# Side-chain requirements of a minibinder against a group II truncated hemoglobin

A protein surface that mixes charged and nonpolar groups poses a problem of compensation: a partner gains by covering the nonpolar groups, but must replace the water it strips from the polar ones. The site examined here, on a group II truncated hemoglobin from Gammaproteobacteria, presented such a mixture across its helices and loops.

Target sequence: MKESTKLLYGDGDTTYRALGEEQGIRQLVDHFYDLMSSDPTYQTIWHWHVEDRETMRDKLAVFLSGWTGGPRLYKSKYGAIGIPRVHAHLKVGSAERDQWLQCMRGALVRNEYPAELVEYMIRQLSIPAERVRQTCEKIHGENS

Starting minibinder, 79 residues: NFEGLSEDEEIALRRMLRVVDFLGDSFDDVWESSGQISGALEGFSKKSQRSLERKLMKNKSLSKSQKRKLKKQFDLFLN

This is the structural model for those sequences.
């Protein structure tokens, strides 16, 4: 077990506030999709996005707000959140999982967050990302 | 109040209860809250999380509702 002291991130809305609340999170999401759409590294995962620009960004921003302890508005705006299920039609393998996380790391850095917050966010987001990969593996068979 | 838990385990439990006490136990509620639960478990290995889960399911101070909600969260992270 890693020796730990009291962790600020993950307690109440601490992470949400550290990210800059709604406005900071929306800036993060803008950097995320700007990077994904402009860097050839992310071509595969970028082409999965079929919704309009504003809806894509709003969905992720609203999800991250609730995920990090802020307002939980996803269900009221968009209905069921079932992250692995909504990605079930995609062939998400280890490479795509890692590209998504790499793109998010780039966005976190562009948003000038402290390294500790960047590391925390990537550690925590890797959990749902791996669940998506596992769900896609069960539905489509081996991907990586 | 939560006998049999280490200091770190008790802190994690208190953080998790602040989340689950105000939520239903639907699939959507579990997913939306899971970021706060994973934050509360930061620093715990998977082995330590399984150990904590076993302790919590046998704990007499937790209500049936609290145990059910916590079980669903641990299932998300460990299975």
């Amino acid at each position: 077990m890693k020796e730990s002291t009291k962790l600020l991130y993950g307690d109440g809305d601490t992470t949400y506030r550290a990210l800059g609340e709604e406005q900071g999170i929306r800036q993060l999401v803008d950097h995320f999709y700007d990077l994904m759409s402009s860097d050839p590294t992310y071509q595969t995962i970028w082409h999965w996005h079929v919704e309009d620009r504003e809806t894509m960004r709003d969905k992720l921003a609203v999800f991250l707000s609730g995920w990090t302890g802020g307002p939980r508005l996803y269900k009221s705006k968009y209905g069921a959140i079932g992250i692995p299920r909504v990605h079930a039609h995609l062939k998400v393998g280890s490479a795509e999982r890692d590209q998504w996380l790499q793109c998010m790391r780039g966005a976190l850095v562009r948003n000038e967050y402290p390294a500790e917050l960047v590391e925390y966010m990537i550690r925590q987001l890797s959990i749902p990302a791996e669940r998506v990969r596992q769900t896609c593996e069960k539905i489509h068979g081996e991907n990586s | 109040n939560f006998e049999g838990l280490s200091e770190d385990e008790e802190i994690a439990l208190r953080r998790m209860l602040r989340v689950v006490d105000f939520l239903g136990d639907s699939f959507d509620d579990v997913w939306e809250s899971s970021g706060q639960i994973s934050g509360a478990l930061e620093g715990f290995s998977k082995k330590s999380q399984r150990s904590l889960e076993r302790k919590l399911m046998k704990n007499k101070s937790l209500s049936k509702s609290q145990k059910r909600k916590l079980k669903k969260q641990f299932d998300l992270f460990l299975n």

Each round made one mutation in the binder and compared the variant with the running best. All structures were modeled, so every effect on binding was a prediction rather than a measurement.

## The first two binder helices

In round 1, R15G likely disfavored complex formation. Binder R15, in helix 1, had only grazed target K6 and D11, yet the glycine variant could not be placed reliably on the target. Glycine may have loosened the helix, or removed a useful charge near target D11.

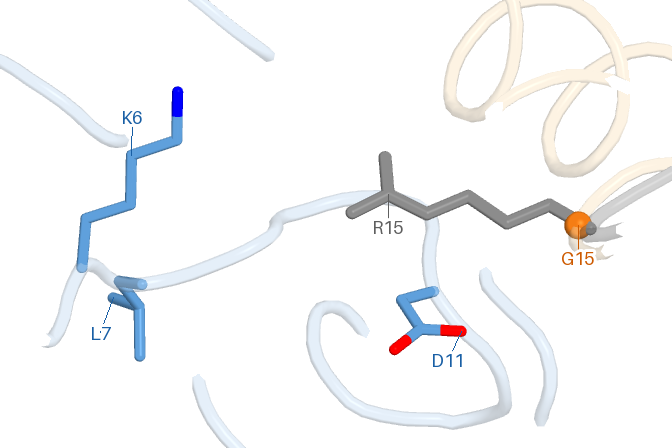
R15G beside target K6, L7 and D11, with the old side chain in gray, the new one in orange and target residues in blue. The close-ups each come from a single predicted structure, whose polar contacts are dashed; the text goes by what most predictions agree on, which may be fewer bonds.

Once E32D was introduced in round 2, the predicted interaction weakened. The helix 2 glutamate had rested against target R72, whereas the aspartate variant gave no dependable model of the complex. Because the charge was conserved, shorter reach or poorer helix formation was the more plausible cause.

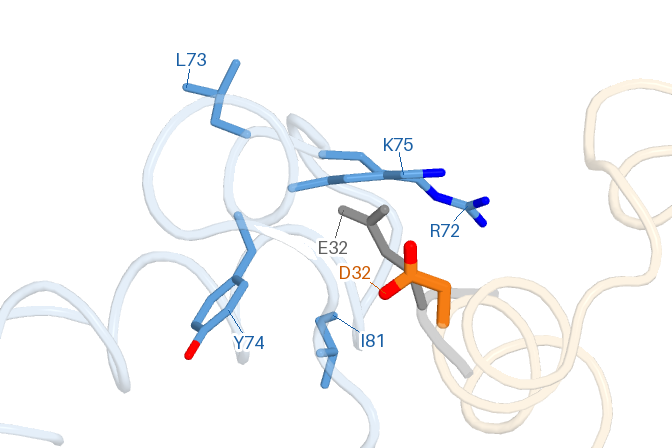
E32D with target R72, Y74, K75 and I81.

For F27E, in round 3, the result was improved predicted binding, and the variant became the running best. The helix 2 phenylalanine had lain against target G82, while the glutamate held no persistent contact. Direct contacts therefore did not explain the gain.

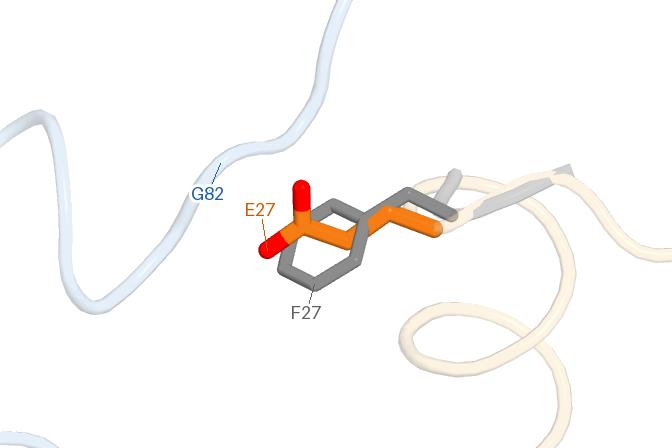
F27E near target G82.

## Binder positions 76 and 27

In round 4, L76F likely favored complex formation, and it was carried forward with F27E. Leucine, in helix 4, had offered only a backbone hydrogen bond to target R131. Phenylalanine kept that bond and settled against target I127, P128 and R131, suggesting that the ring covered surface the leucine could not reach. Elsewhere, binder W31 gained contact with target V132, while binder R15 lost a salt bridge to target D11.

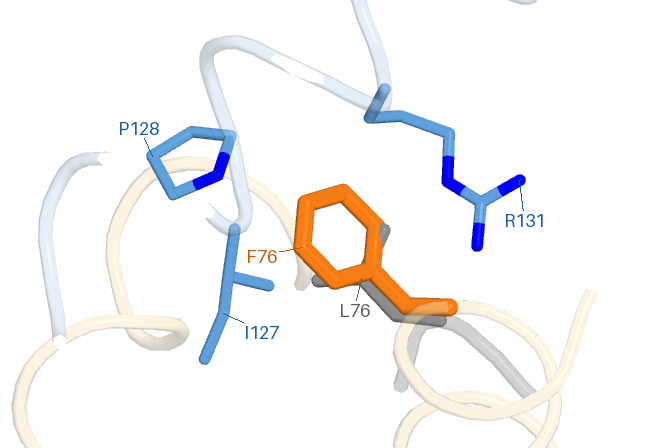
L76F with target I127, P128 and R131.

With E27Y in place in round 5, the modeled interaction weakened. In the running best, binder E27 touched target P84, but tyrosine found no lasting partner. Both aromatic residues had now fared worse than glutamate, perhaps because an acid better suited the neighborhood of target R85.

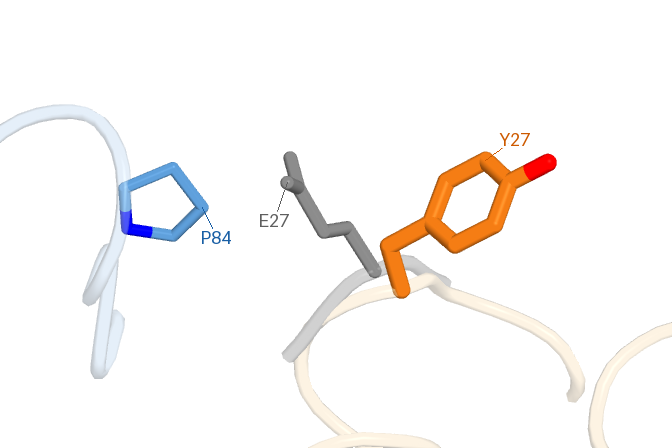
E27Y near target P84.

The outcome of F76I, in round 6, was poorer predicted binding. Isoleucine retained the backbone hydrogen bond to target R131 but gave up the packing against target I127, P128 and R131, and binder W31 parted from target V132. New contacts, from binder E27 to target G82 and R85 and from the binder D75 backbone to target R131, apparently did not compensate. Neither aliphatic residue had matched the ring.

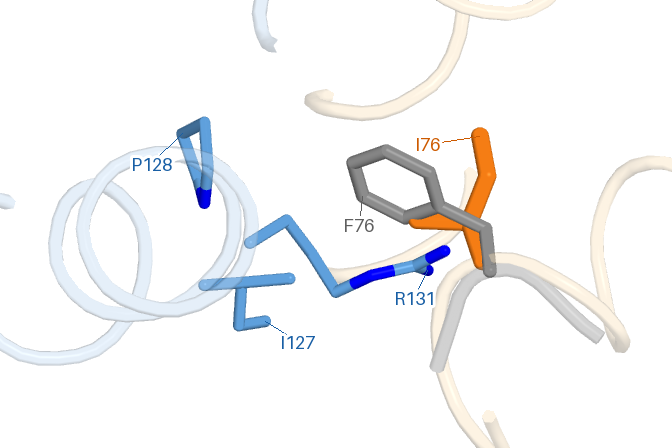
F76I with target I127, P128 and R131.

## Polar contacts along helix 2 and the following loop

In round 7, E42D likely left complex formation about unchanged, and glutamate was retained. Both acids, in this binder loop, formed a salt bridge with target R123 and a hydrogen bond with target Q124. Only glutamate also leaned on target Y120, so that contact appeared dispensable.

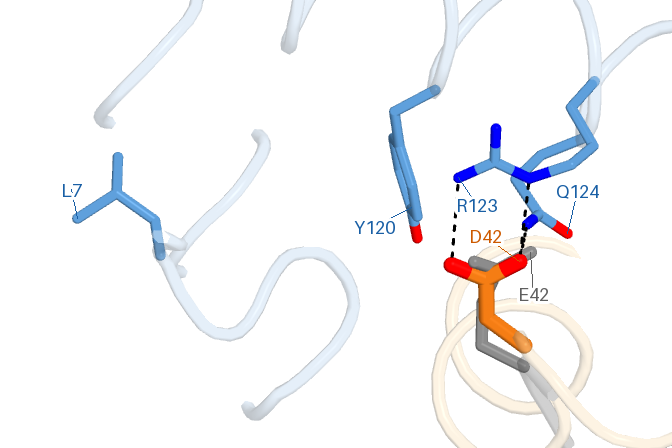
E42D with target Y120, R123 and Q124.

After Q36N was introduced in round 8, the computed interaction persisted essentially unaltered. Glutamine had contacted target G69 and hydrogen-bonded to target R72; the shorter amide bonded instead to the backbone of target G10 and G12, while binder F76 lost contact with target I127. The exchange seemed roughly even, and glutamine stayed.

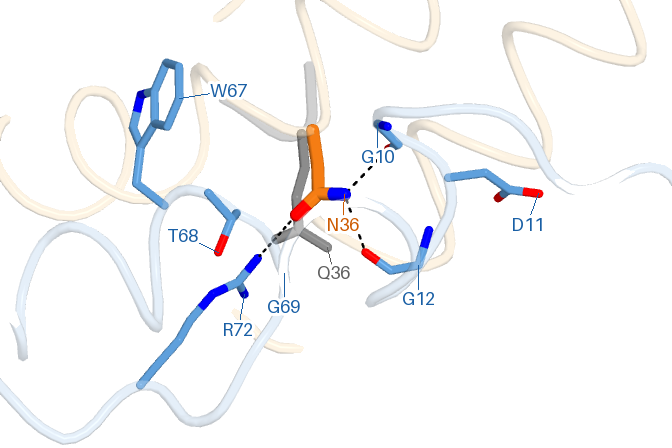
Q36N among target G10, G12, G69 and R72.

Round 9 returned to E32D, now on the F27E+L76F background, and the result was poorer predicted binding. Glutamate had lain along target R72 and I81, whereas aspartate made only a backbone hydrogen bond to R72. As in round 2, the extra methylene of glutamate seemed to matter.

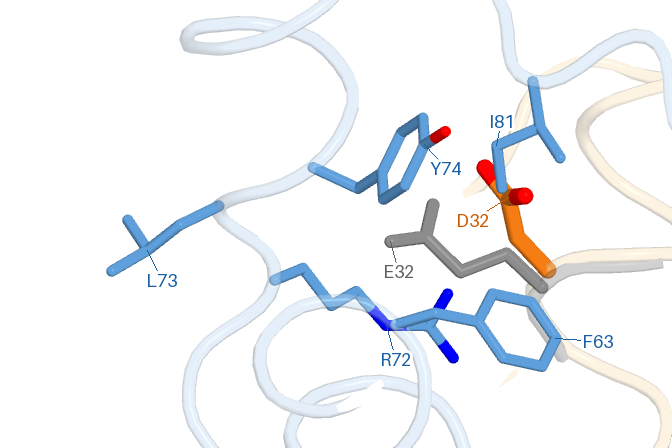
E32D with target F63, R72, Y74 and I81.

In round 10, S34F was predicted to disfavor complex formation strongly. The serine had hydrogen-bonded to target W67, and with phenylalanine no reliable binding arrangement emerged. The ring removed the hydroxyl and probably demanded more room than this face of helix 2 allowed.

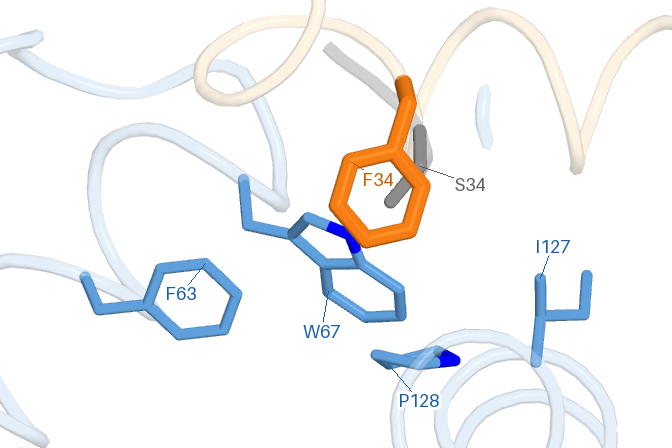
S34F with target F63, W67, I127 and P128.

## Helix 2 and its flanking loops

Once L23V was introduced in round 11, the predicted interaction strengthened, and the mutation joined the running best. Both residues, in the loop before helix 2, contacted target R72. The differences lay nearby: binder D29 gained a salt bridge to target K75, while binder E32 and S33 gained a salt bridge and a hydrogen bond, respectively, to target R72. The smaller valine may have let these polar groups align.

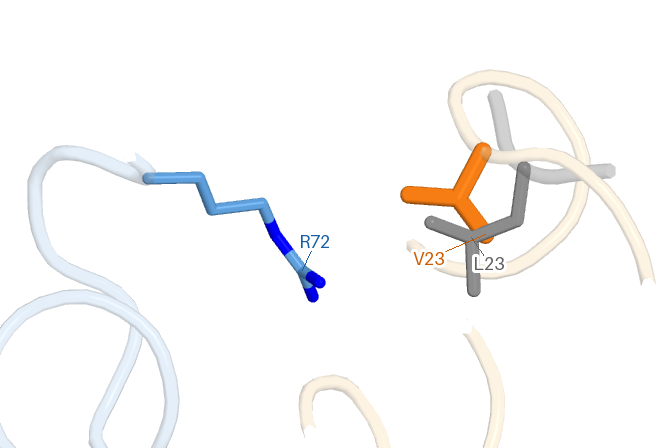
L23V beside target R72.

For E42P, in round 12, the outcome was much poorer predicted binding. Glutamate had engaged target Y120, R123 and Q124, and proline maintained none of these contacts. The salt bridge from binder E32 to target R72 and the backbone bond from binder F76 to target R131 also disappeared. Since aspartate had been tolerated, loss of the carboxylate, proline's constraint on the loop, or both were probably responsible.

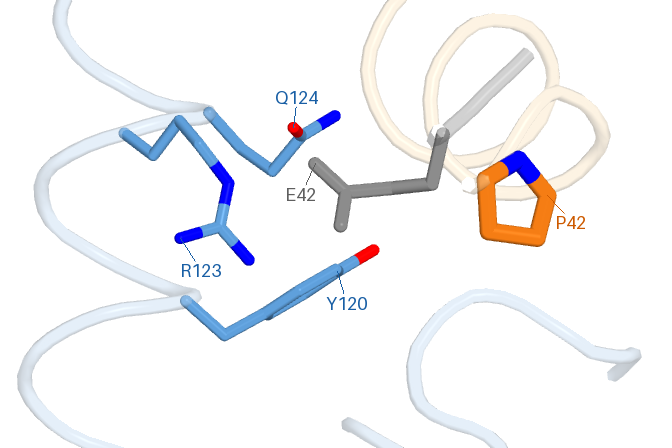
E42P with target Y120, R123 and Q124.

In round 13, D28L likely had little effect on complex formation, and it was not kept. The helix 2 aspartate had touched target A80 and I81 and hydrogen-bonded to the backbone of target I81 and G82. Leucine instead nestled among target Y74, K75, A80 and I83, while binder E27 gained contact with target G82 and binder E32 lost contact with target I81. Nonpolar packing apparently offset the lost hydrogen bonds.

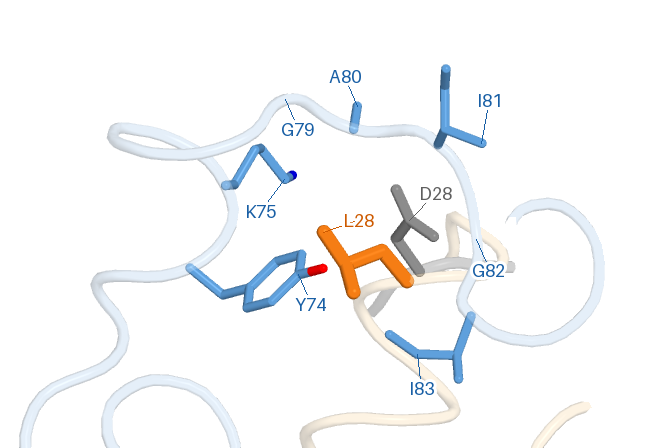
D28L among target Y74, K75, A80, I81, G82 and I83.

When G39I was introduced in round 14, the modeled interaction weakened sharply. This helix 2 glycine had only brushed target Y9, G10, Y120 and Q124, but the isoleucine variant could not be positioned with confidence. The light contact may have reflected a close approach that left no space for a branched side chain.

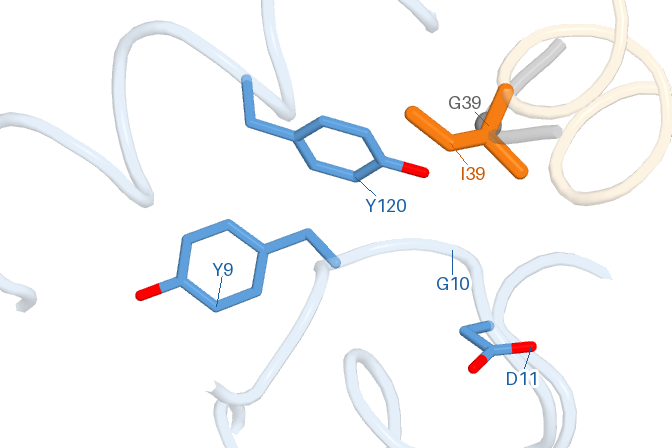
G39I with target Y9, G10, D11 and Y120.

## Binder helices 4 and 1

The result of F77I, in round 15, was improved predicted binding, and the mutation was carried forward. The helix 4 phenylalanine had rested on target I127; isoleucine instead made a backbone hydrogen bond to target R131, and binder Q36 lost a bond to the backbone of target G12. The smaller residue may have reseated the end of the helix, although the contacts alone did not establish the cause.

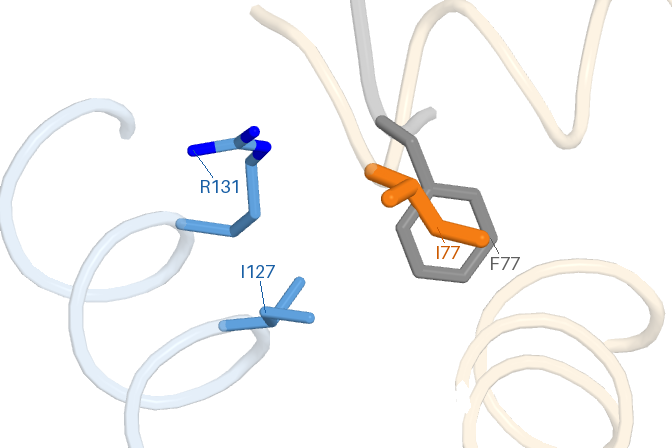
F77I with target I127 and R131.

In round 16, V19L likely left complex formation about the same, so valine remained. Either residue, in helix 1, made only glancing contact with target R72, as expected of a peripheral position. Binder I77 meanwhile exchanged its backbone bond to target R131 for contact with target I127.

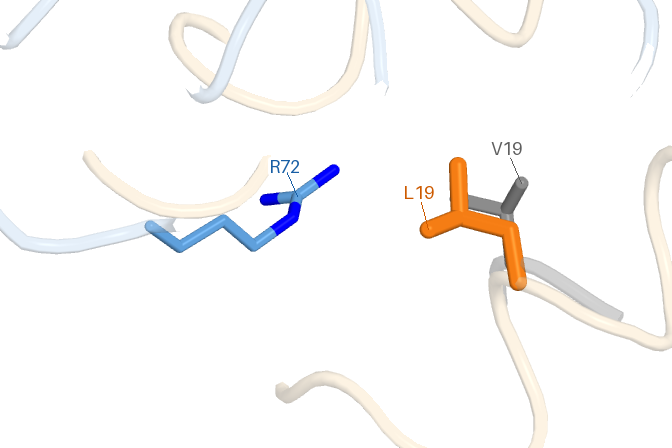
V19L near target R72.

## Binder positions 36 and 38

With Q36K introduced in round 17, the predicted interaction weakened. Lysine preserved the contact with target G69 but lost the hydrogen bond to target R72, although binder V23 and D29 gained contacts with that arginine. Given that neutral asparagine had been tolerated, a positive charge near target R72 was a plausible liability.

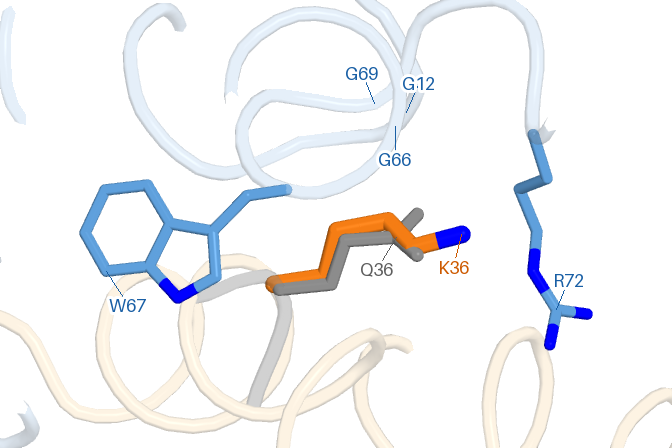
Q36K with target G12, W67, G69 and R72.

For S38F, in round 18, the result was much poorer predicted binding. Serine had hydrogen-bonded to target Q124. Phenylalanine pressed against target Q124 and I127 instead, and binder E32 lost its salt bridge to target R72. The added bulk may have displaced helix 2, at a cost that the new packing could not repay.

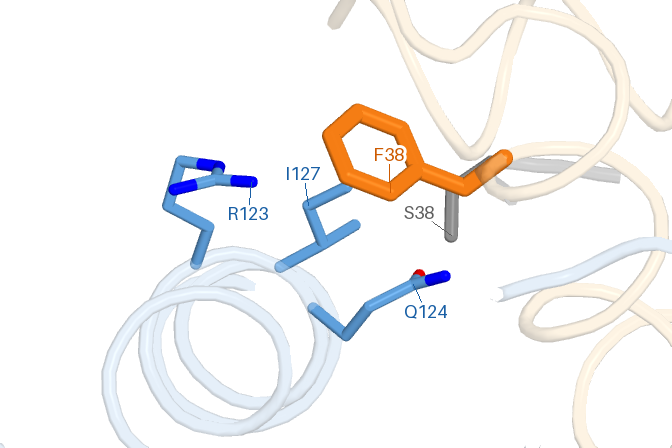
S38F with target R123, Q124 and I127.

## The assembled interface

The best design overall carried L23V+F27E+L76F+F77I, and its predicted binding was far better than that of the starting sequence. Its interface was modeled with confidence and included a salt bridge from binder E27 to target R85.

Final sequence: NFEGLSEDEEIALRRMLRVVDFVGDSEDDVWESSGQISGALEGFSKKSQRSLERKLMKNKSLSKSQKRKLKKQFDFILN

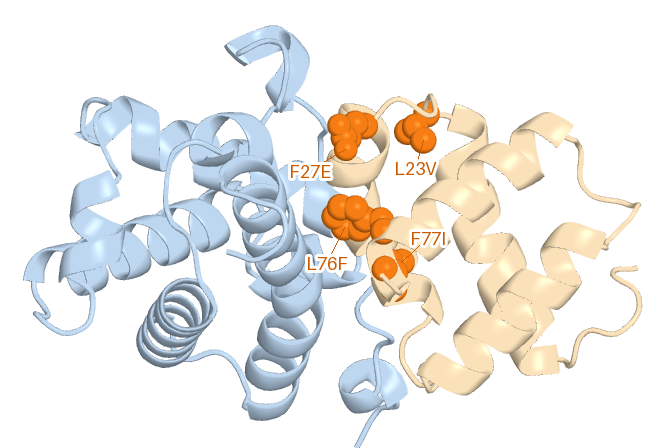
The whole final complex, with the target in pale blue, the binder in pale orange and side chains that differ from the start as orange spheres.

The predictions favored a binder that laid helix 2 closely against the target, supported by helix 4. The main nonpolar contacts came from binder W31, which was never varied, against target P84, P128, R131 and V132, and from binder F76 against target I127, P128 and R131. An aromatic ring was preferred at binder position 76, whereas isoleucine outperformed phenylalanine at 77 and valine outperformed leucine at 23.

Around this patch, the models favored acids facing the target's arginines: glutamate at binder positions 27 and 32, near target R85 and R72 respectively, and either acid at binder position 42, opposite target R123. They also favored a neutral amide at binder position 36, arginine over glycine at 15, and small residues on the contact face of helix 2, namely S34, S38 and G39. Binder positions 19 and 28 tolerated leucine.

The binder changes most to be avoided, by prediction, were bulky side chains at 34, 38 or 39 and proline at 42. Smaller but clear penalties attended glycine at 15, an aromatic residue at 27, a shortened acid at 32, lysine at 36 and an aliphatic residue at 76.